Side-chain changes in an antibody Fv against a putative zinc-finger protein

The starting design is an antibody Fv that sits across a largely helical surface of a putative zinc-finger domain-containing protein from an Acidobacteriota bacterium. All structures and binding outcomes here come from prediction rather than experiment.

Target sequence: MKSAIEHAPWQEAMDHSEAVRMQAAARYVLGELSPVLREEYEKHFFACAACAVDVQAVAAFVDNVREVLRHCASEKRRLRNF

Starting design: VH: EVQLVESGGGLVQPGGSLRLSCAASGFTFDSPQMHWVRQAPGKGLEWVAVIGIRYQQAAYADSVKGRFTISADTSKNTAYLQMNSLRAEDTAVYYCARNWNPFYRNLSYWGQGTLVTVSS VL: DIQMTQSPSSLSASVGDRVTITCRASQDIYLALAWYQQKPGKAPKLLIYSAYRLQSGVPSRFSGSGSGTDFTLTISSLQPEDFATYYCQQNLLARQTFGQGTKVEIK

A model of the two together, with the target as the first chain:
């Protein structure tokens, strides 16, 4: 008998509503999906327009936050040096 | 120093076949897609095909579907475009291109192109 | 397929001019739009991605705007090296499409 992980229903195909429910786009962009989940999500993401929108929106948000944090760190360093 | 180098272009008769290669080096990012984009002489860009390298999923433009096959050999870091049943309208410079970031499906890196001429 | 229509197909401009190129998608593509520059005999170069985000190394005189179906590329002060052909591209779907191009020529 194959293990339950090998026969999990979402290994057959991840649909978009399941991806949304588990916050797959955010977890994918942040590198927080397990290898099995990442494979299933990437296969789904390849052809799903709604997931493409979600991934790009999360990626843009993460990039914006990183830019703000770099600016704050730069200002803190500048102030500390003077 | 990501580098993409196309090869395999040349002169071929209508109905013939040709296989293009795109050798990639300097990859530093996970989960890239590789694309083929063509440009007929004096014309605009036309997207041809994509392959997701990791899981080998593929998609094609309607103009080539059923005639062209994109593939990849990850051990050789090379993508291929097998072109069958070639027609005069397939005459173009063929570029391979890839996204830098898997989250934005833009084409950040491009090769120099290889010319395919389909002529009697 | 999602069709991308650029306007104008060509334009003439002088160094220092503000240049505006538009791109219309046949359906909502949200922010999934990129702009490329191509010079004769060269591969295209990415300028803008996600409609408004500037690619690393691209001068700040280039900017992108729009969402949904209507998008604009603006060059705030045209430079000699900006005479080229510009393409928009939708990348919402795995099957991507380009606009027909806009040639920017010296006046």
């Amino acid at each position: 008998m194959k293990s339950a992980i090998e026969h999990a229903p979402w290994q057959e195909a991840m649909d978009h509503s399941e991806a949304v429910r588990m916050q797959a786009a955010a977890r994918y962009v942040l590198g927080e999906l397990s290898p099995v989940l990442r494979e299933e999500y990437e296969k789904h993401f390849f052809a799903c327009a709604a997931c493409a929108v979600d991934v790009q929106a999360v990626a843009a948000f993460v990039d914006n936050v990183r830019e703000v944090l770099r600016h704050c760190a730069s200002e803190k360093r500048r102030l500390r040096n003077f | 120093e990501v580098q993409l180098v196309e090869s395999g272009g040349g002169l071929v008769q209508p109905g013939g076949s040709l296989r293009l290669s795109c050798a990639a080096s300097g990859f530093t990012f996970d989960s890239p897609q590789m694309h083929w984009v063509r440009q007929a002489p004096g014309k605009g860009l036309e997207w041809v095909a994509v392959i997701g390298i990791r899981y080998q999923q593929a998609a094609y433009a309607d103009s080539v579907k059923g005639r062209f096959t994109i593939s990849a050999d990850t051990s050789k870091n090379t993508a291929y475009l097998q072109m069958n049943s070639l027609r005069a309208e397939d005459t173009a410079v063929y570029y391979c291109a890839r996204n830098w970031n898997p989250f934005y499906r833009n084409l950040s890196y491009w090769g120099q192109g290889t010319l395919v001429t389909v002529s009697s | 397929d999602i069709q991308m229509t650029q306007s104008p197909s060509s334009l003439s401009a002088s160094v220092g001019d503000r240049v505006t190129i538009t791109c219309r998608a046949s359906q909502d593509i949200y922010l999934a739009l990129a702009w490329y520059q191509q010079k004769p005999g060269k591969a295209p170069k990415l300028l803008i991605y996600s409609a408004y985000r500037l690619q690393s190394g691209v001068p700040s005189r280039f900017s992108g705007s729009g969402s949904g179906t209507d998008f604009t590329l603006t060059i705030s002060s045209l430079q000699p090296e900006d005479f080229a052909t510009y393409y928009c591209q939708q990348n919402l779907l795995a099957r991507q499409t380009f606009g027909q191009g806009t040639k920017v020529e010296i006046k």

Binder residues are marked HC (heavy chain) or LC (light chain), and unmarked residues belong to the target. Numbering runs sequentially along each chain, not by an antibody scheme.

CDR-H2 lies against Glu39, Glu42, Lys43 and Phe46. In CDR-H3, HC Phe103 rests on a hydrophobic patch, while HC Tyr104 and HC Arg105 hydrogen-bond to the target's backbone. The light chain touches Phe46, Ala49, Val53 and Asn64. Each mutant is built on and compared with the current lead, initially this design.

The first mutant combines HC Ala58Pro, Phe103Trp and Tyr104Trp. As long as these changes are included, the binder is predicted to underperform the current lead. No reliable pose emerges. The tryptophans may be too bulky for the CDR-H3 sites, or proline may distort CDR-H2, but the effects cannot be separated.

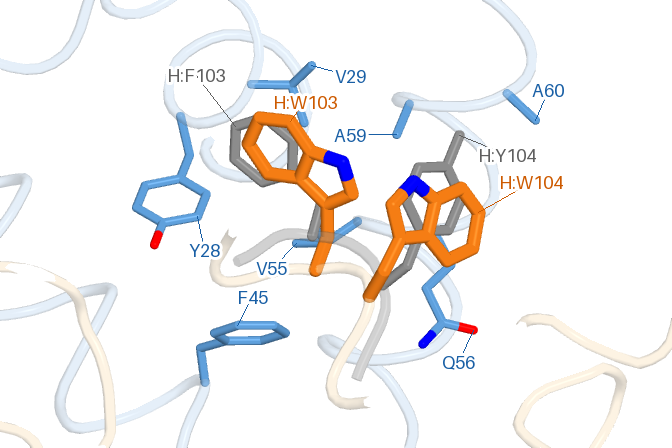
HC Phe103Trp and Tyr104Trp near target Tyr28, Val29, Val55 and Ala59, with old side chains gray, new ones orange and target residues blue. Throughout, dashed lines are the polar contacts of just the one model drawn; the text follows the consensus of the predictions, so the two can differ.

The model says that HC Tyr104Gly weakens the interface. The tyrosine packs on Ala59 and hydrogen-bonds to Asp63 and the backbone of Ala59 and Ala60. Glycine has no side chain to do this, and the mutant cannot be placed with confidence, suggesting that the tyrosine anchors the loop.

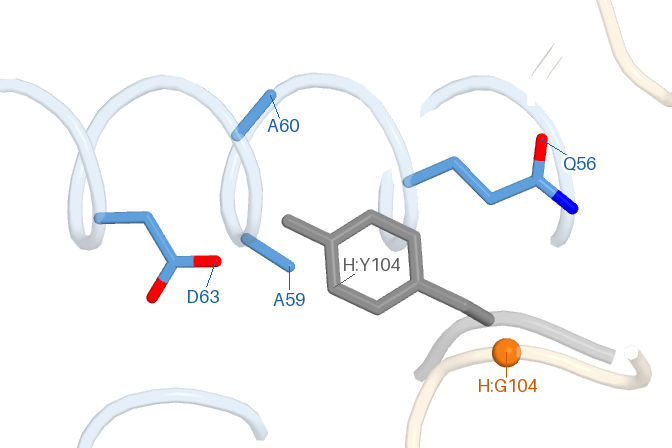
HC Tyr104Gly with target Gln56, Ala59, Ala60 and Asp63.

With LC Tyr30Phe, the binder appears in the model to bind just as tightly. This CDR-L1 ring still touches Val53 and now reaches Gln56 and Ala57, while LC Leu92 shifts from Ala49 to Val53. The tyrosine hydroxyl seems dispensable here.

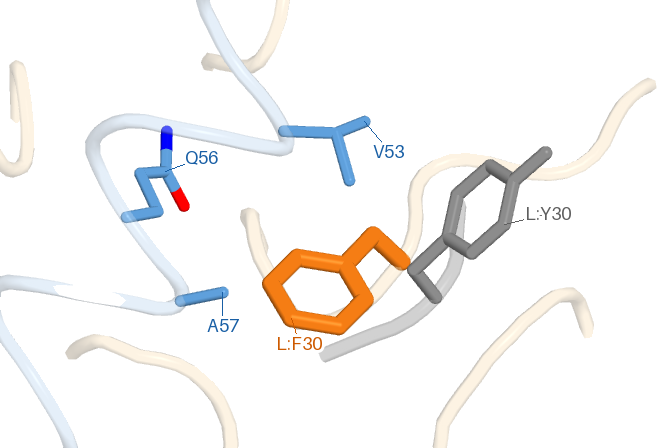
LC Tyr30Phe with target Val53, Gln56 and Ala57.

After HC Pro102Trp, the binder is expected to bind as before. The CDR-H3 proline only grazes Tyr28 and Phe45, whereas tryptophan packs against both. The contacts do not explain why this aromatic packing brings no gain.

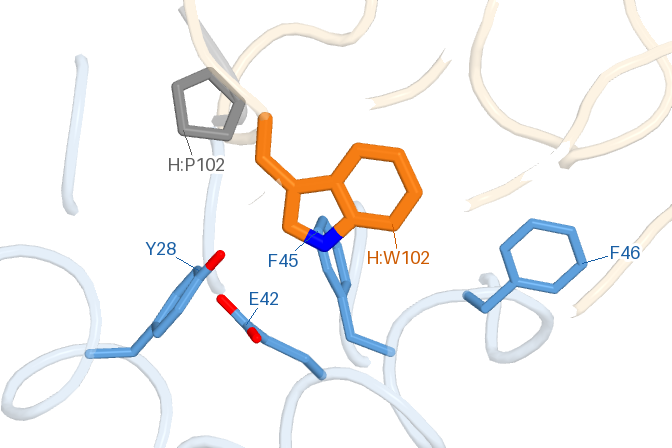
HC Pro102Trp with target Tyr28, Glu42, Phe45 and Phe46.

Against the current lead, the mutant carrying HC Phe103Leu, LC Tyr52Phe and LC Arg53Glu loses on predicted affinity. Its pose is uncertain. Leucine may cover Tyr28, Val29, Val55 and Ala59 less well than the ring does. In CDR-L2, the lightly engaged tyrosine loses its hydroxyl, and an acid replaces the arginine that bonds to Asn64, near acidic Glu67. Any of these could contribute.

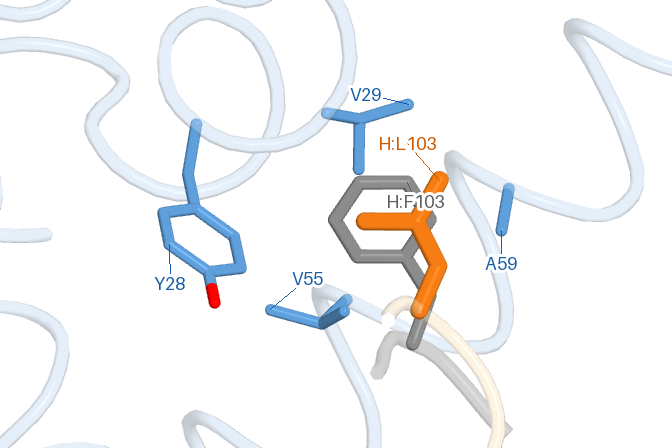
HC Phe103Leu with target Tyr28, Val29, Val55 and Ala59.

With LC Leu31Phe, the binder likely ranks alongside the current lead in computed affinity. Either side chain merely brushes Gln56 from CDR-L1. Elsewhere, a salt bridge forms between LC Arg53 and Glu67, and one between HC Asp30 and Arg38 disappears.

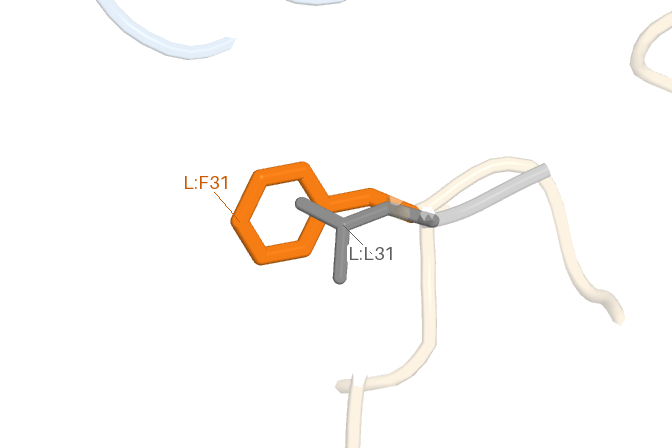
LC Leu31Phe, with no target residue near enough to be drawn.

As long as HC Gly52Asn, HC Ala58Thr and LC Tyr30Asn are included, the binder is predicted to outbind the current lead. HC Asn52 packs on Phe46, which glycine scarcely reaches. HC Gln33 joins it there, and HC Tyr55 gains a hydrogen bond to Glu42. HC Thr58 remains marginal, and LC Asn30 keeps the Val53 contact. Closer enclosure of Phe46 is a plausible cause, though no single change can be credited. This mutant becomes the current lead.

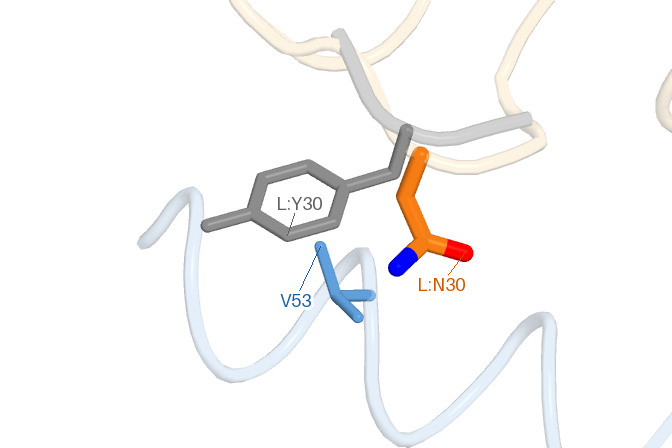
LC Tyr30Asn with target Val53.

The model says that HC Tyr55His leaves the interface intact, although HC Gln33 slips off Phe46. Like tyrosine, histidine lies against Glu39, Glu42 and Lys43 and hydrogen-bonds to Glu42. Either polar ring seems to suit this charged surface, and the lead keeps tyrosine.

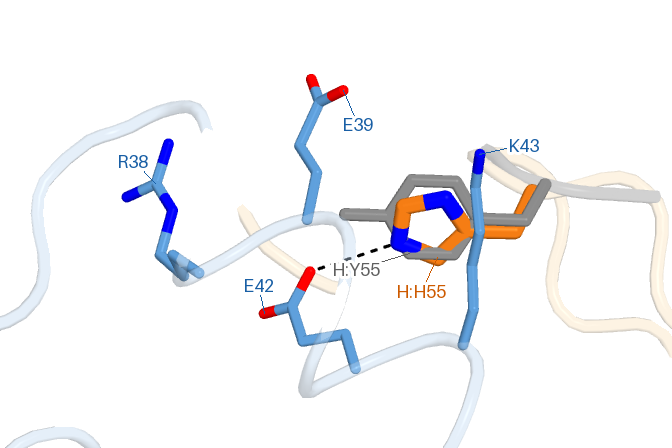
HC Tyr55His with target Arg38, Glu39, Glu42 and Lys43.

With HC Arg105Lys, the modelled binder appears to hold the target just as tightly. Lysine preserves the hydrogen bonds to the backbone of Phe45 and Phe46, though packing on Phe46 and the HC Asp30 salt bridge are lost. Both long, basic side chains can evidently supply a donor to these carbonyls.

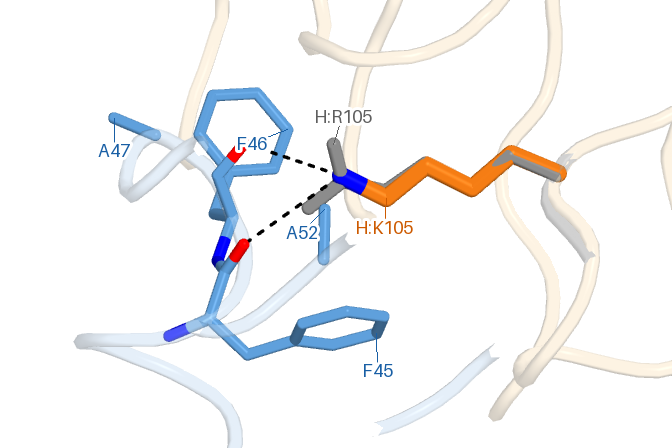
HC Arg105Lys with target Phe45, Phe46, Ala47 and Ala52.

After LC Ala94Thr, the binder is expected to bind more tightly. The CDR-L3 alanine only packs on Phe46. Threonine keeps that contact and adds a hydrogen bond to the same residue's backbone, which probably accounts for the gain even as HC Gln33 loses its contact. The change is carried forward.

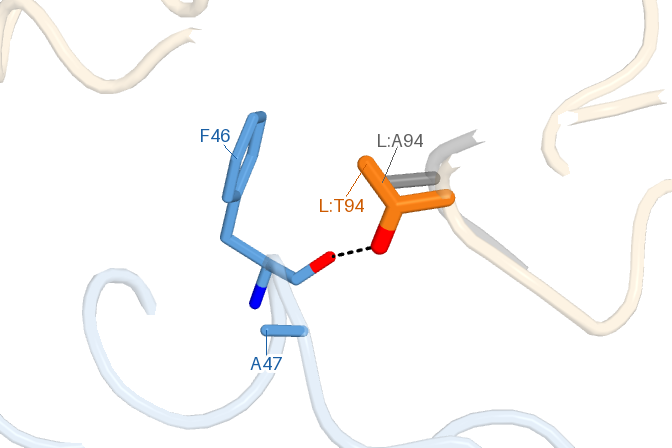
LC Ala94Thr with target Phe46 and Ala47.

Against the current lead, the mutant with HC Gln57Arg, Thr58Ala and Tyr104Phe loses heavily on predicted affinity. HC Phe104 still packs on Gln56 and Ala59, but without a hydroxyl it cannot make the bonds to Ala59, Ala60 and Asp63. HC Arg57 keeps the backbone bond to Lys43 but stops packing on it, and HC position 58 stays peripheral. LC Arg53 also trades its Glu67 salt bridge for contact with Ala60. The missing hydroxyl is the leading suspect, although it is not tested alone.

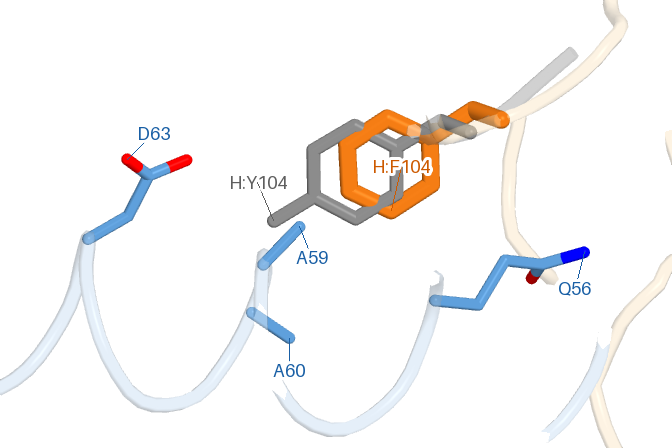
HC Tyr104Phe with target Gln56, Ala59, Ala60 and Asp63.

With HC Arg54Glu, HC Arg105Lys and LC Leu92Phe, the binder likely ranks below the current lead in computed affinity. HC position 54 exchanges one like-charge neighbor, Arg38, for another, Glu42. LC Phe92 extends from Ala49 to Val53, while HC Lys105 loses the backbone bonds to Phe45 and Phe46. Lysine keeps those bonds when introduced alone into an earlier lead, so its new surroundings may be responsible.

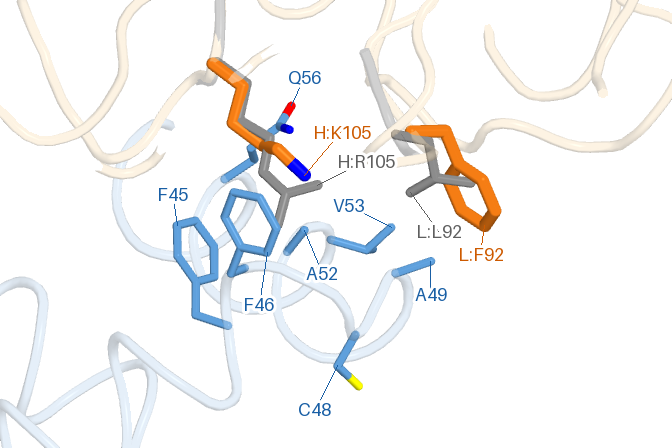
HC Arg105Lys and LC Leu92Phe with target Phe45, Phe46, Ala49, Ala52 and Val53.

As long as LC Ser50Trp is included, the binder is expected to outbind the current lead. The CDR-L2 serine offers a hydrogen bond to Gln56, whereas tryptophan spreads across Val53, Gln56, Ala57 and Ala60. The small alanines probably leave room for the broad ring to bury nonpolar helix surface. LC Arg53 also packs on Ala60, and HC Gln33 returns to Phe46. This mutant becomes the current lead.

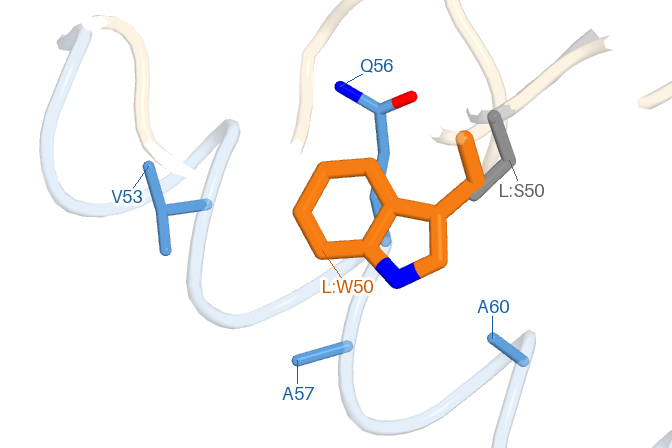
LC Ser50Trp with target Val53, Gln56, Ala57 and Ala60.

The model says that LC Ala32Met weakens the interface. Alanine in CDR-L1 hardly reaches Gln56, and methionine packs on both it and Ala52. However, LC Trp50 loses Val53 and LC Tyr52 loses a hydrogen bond to Asn64, suggesting that the longer side chain displaces useful neighbors.

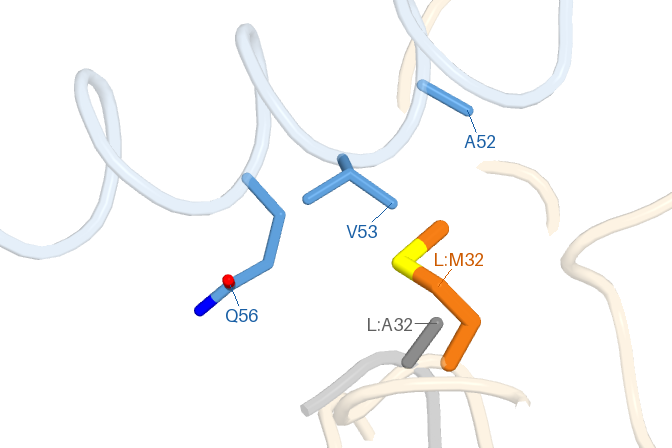
LC Ala32Met with target Ala52, Val53 and Gln56.

With HC Asn99Thr, the binder appears in the prediction to bind just as tightly. Neither residue makes lasting contact with the target from this CDR-H3 position, so the neutral result is unsurprising.

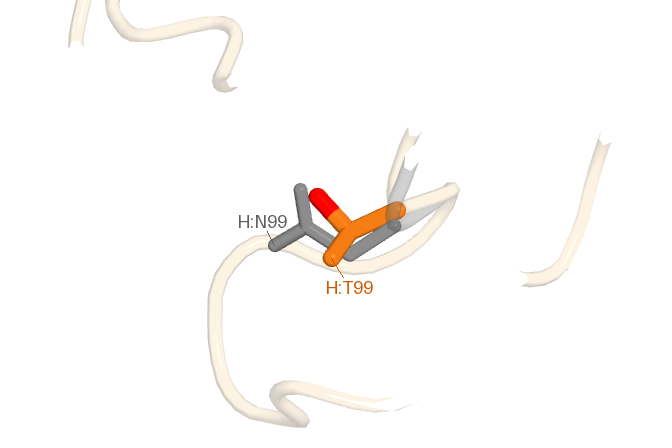
HC Asn99Thr, with no target residue within drawing range.

After HC Ile53Pro, HC Trp100Leu and LC Arg95Thr, the binder is predicted to bind as before. All lie in CDR loops, but none engages the target consistently, before or after. The loops seem to absorb these changes together.

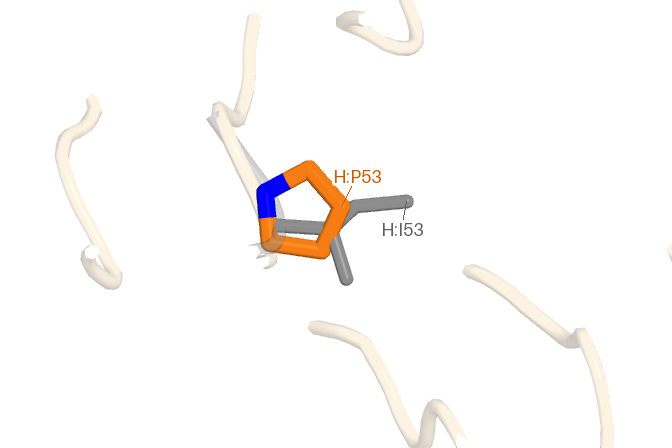
HC Ile53Pro, with no target residue close enough to show.

Against the current lead, the HC Phe103Tyr mutant ties on predicted affinity. The ring retains Tyr28, Val29, Val55 and Ala59, and its hydroxyl bonds to the backbone of Val29. That bond may only repay the cost of taking the hydroxyl out of water, and phenylalanine stays.

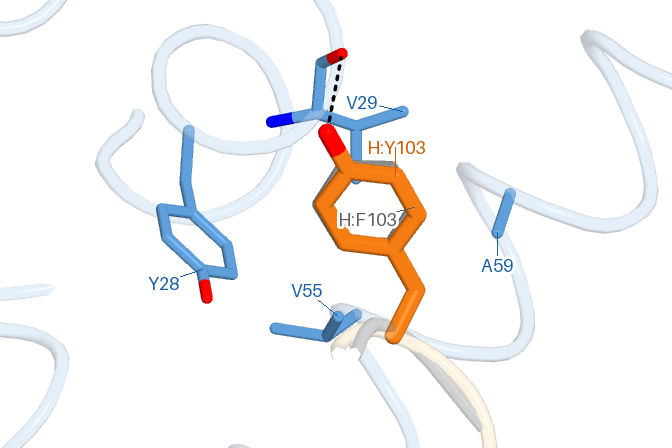
HC Phe103Tyr with target Tyr28, Val29, Val55 and Ala59.

The best design overall carries HC Gly52Asn and Ala58Thr with LC Tyr30Asn, Ser50Trp and Ala94Thr. It is predicted to bind far better than the starting design, through a confidently modelled interface.

Final design: VH: EVQLVESGGGLVQPGGSLRLSCAASGFTFDSPQMHWVRQAPGKGLEWVAVINIRYQQTAYADSVKGRFTISADTSKNTAYLQMNSLRAEDTAVYYCARNWNPFYRNLSYWGQGTLVTVSS VL: DIQMTQSPSSLSASVGDRVTITCRASQDINLALAWYQQKPGKAPKLLIYWAYRLQSGVPSRFSGSGSGTDFTLTISSLQPEDFATYYCQQNLLTRQTFGQGTKVEIK

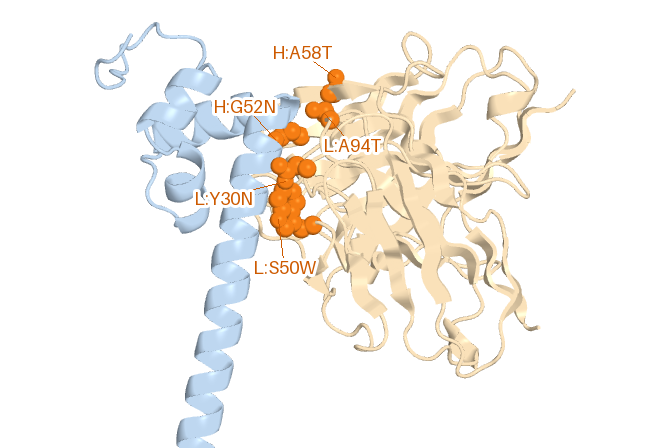
The final complex, with the target pale blue, the binder pale orange and side chains that differ from the start as orange spheres.

The predictions favor a binder that surrounds Phe46, here with HC Gln33, Val50, Asn52 and Gln57, and bonds to its backbone through LC Thr94 and a long, basic residue at HC 105. They favor a polar ring at HC 55 beside Glu42, phenylalanine or tyrosine at HC 103 on the patch around Val29, and tyrosine at HC 104, whose hydroxyl can reach Asp63 and the nearby backbone. Tryptophan at LC 50 suits the helix face from Val53 to Ala60, with LC Arg53 meeting Asn64 and Glu67 beyond it.

The predictions disfavor removing the HC 104 side chain or replacing the small LC Ala32 with methionine. On the weaker evidence of combined changes, they also caution against losing the HC 104 hydroxyl, tryptophans at HC 103 and 104, leucine at HC 103, and acids at HC 54 or LC 53. Extra packing at HC 102 or LC 30 brings no predicted benefit.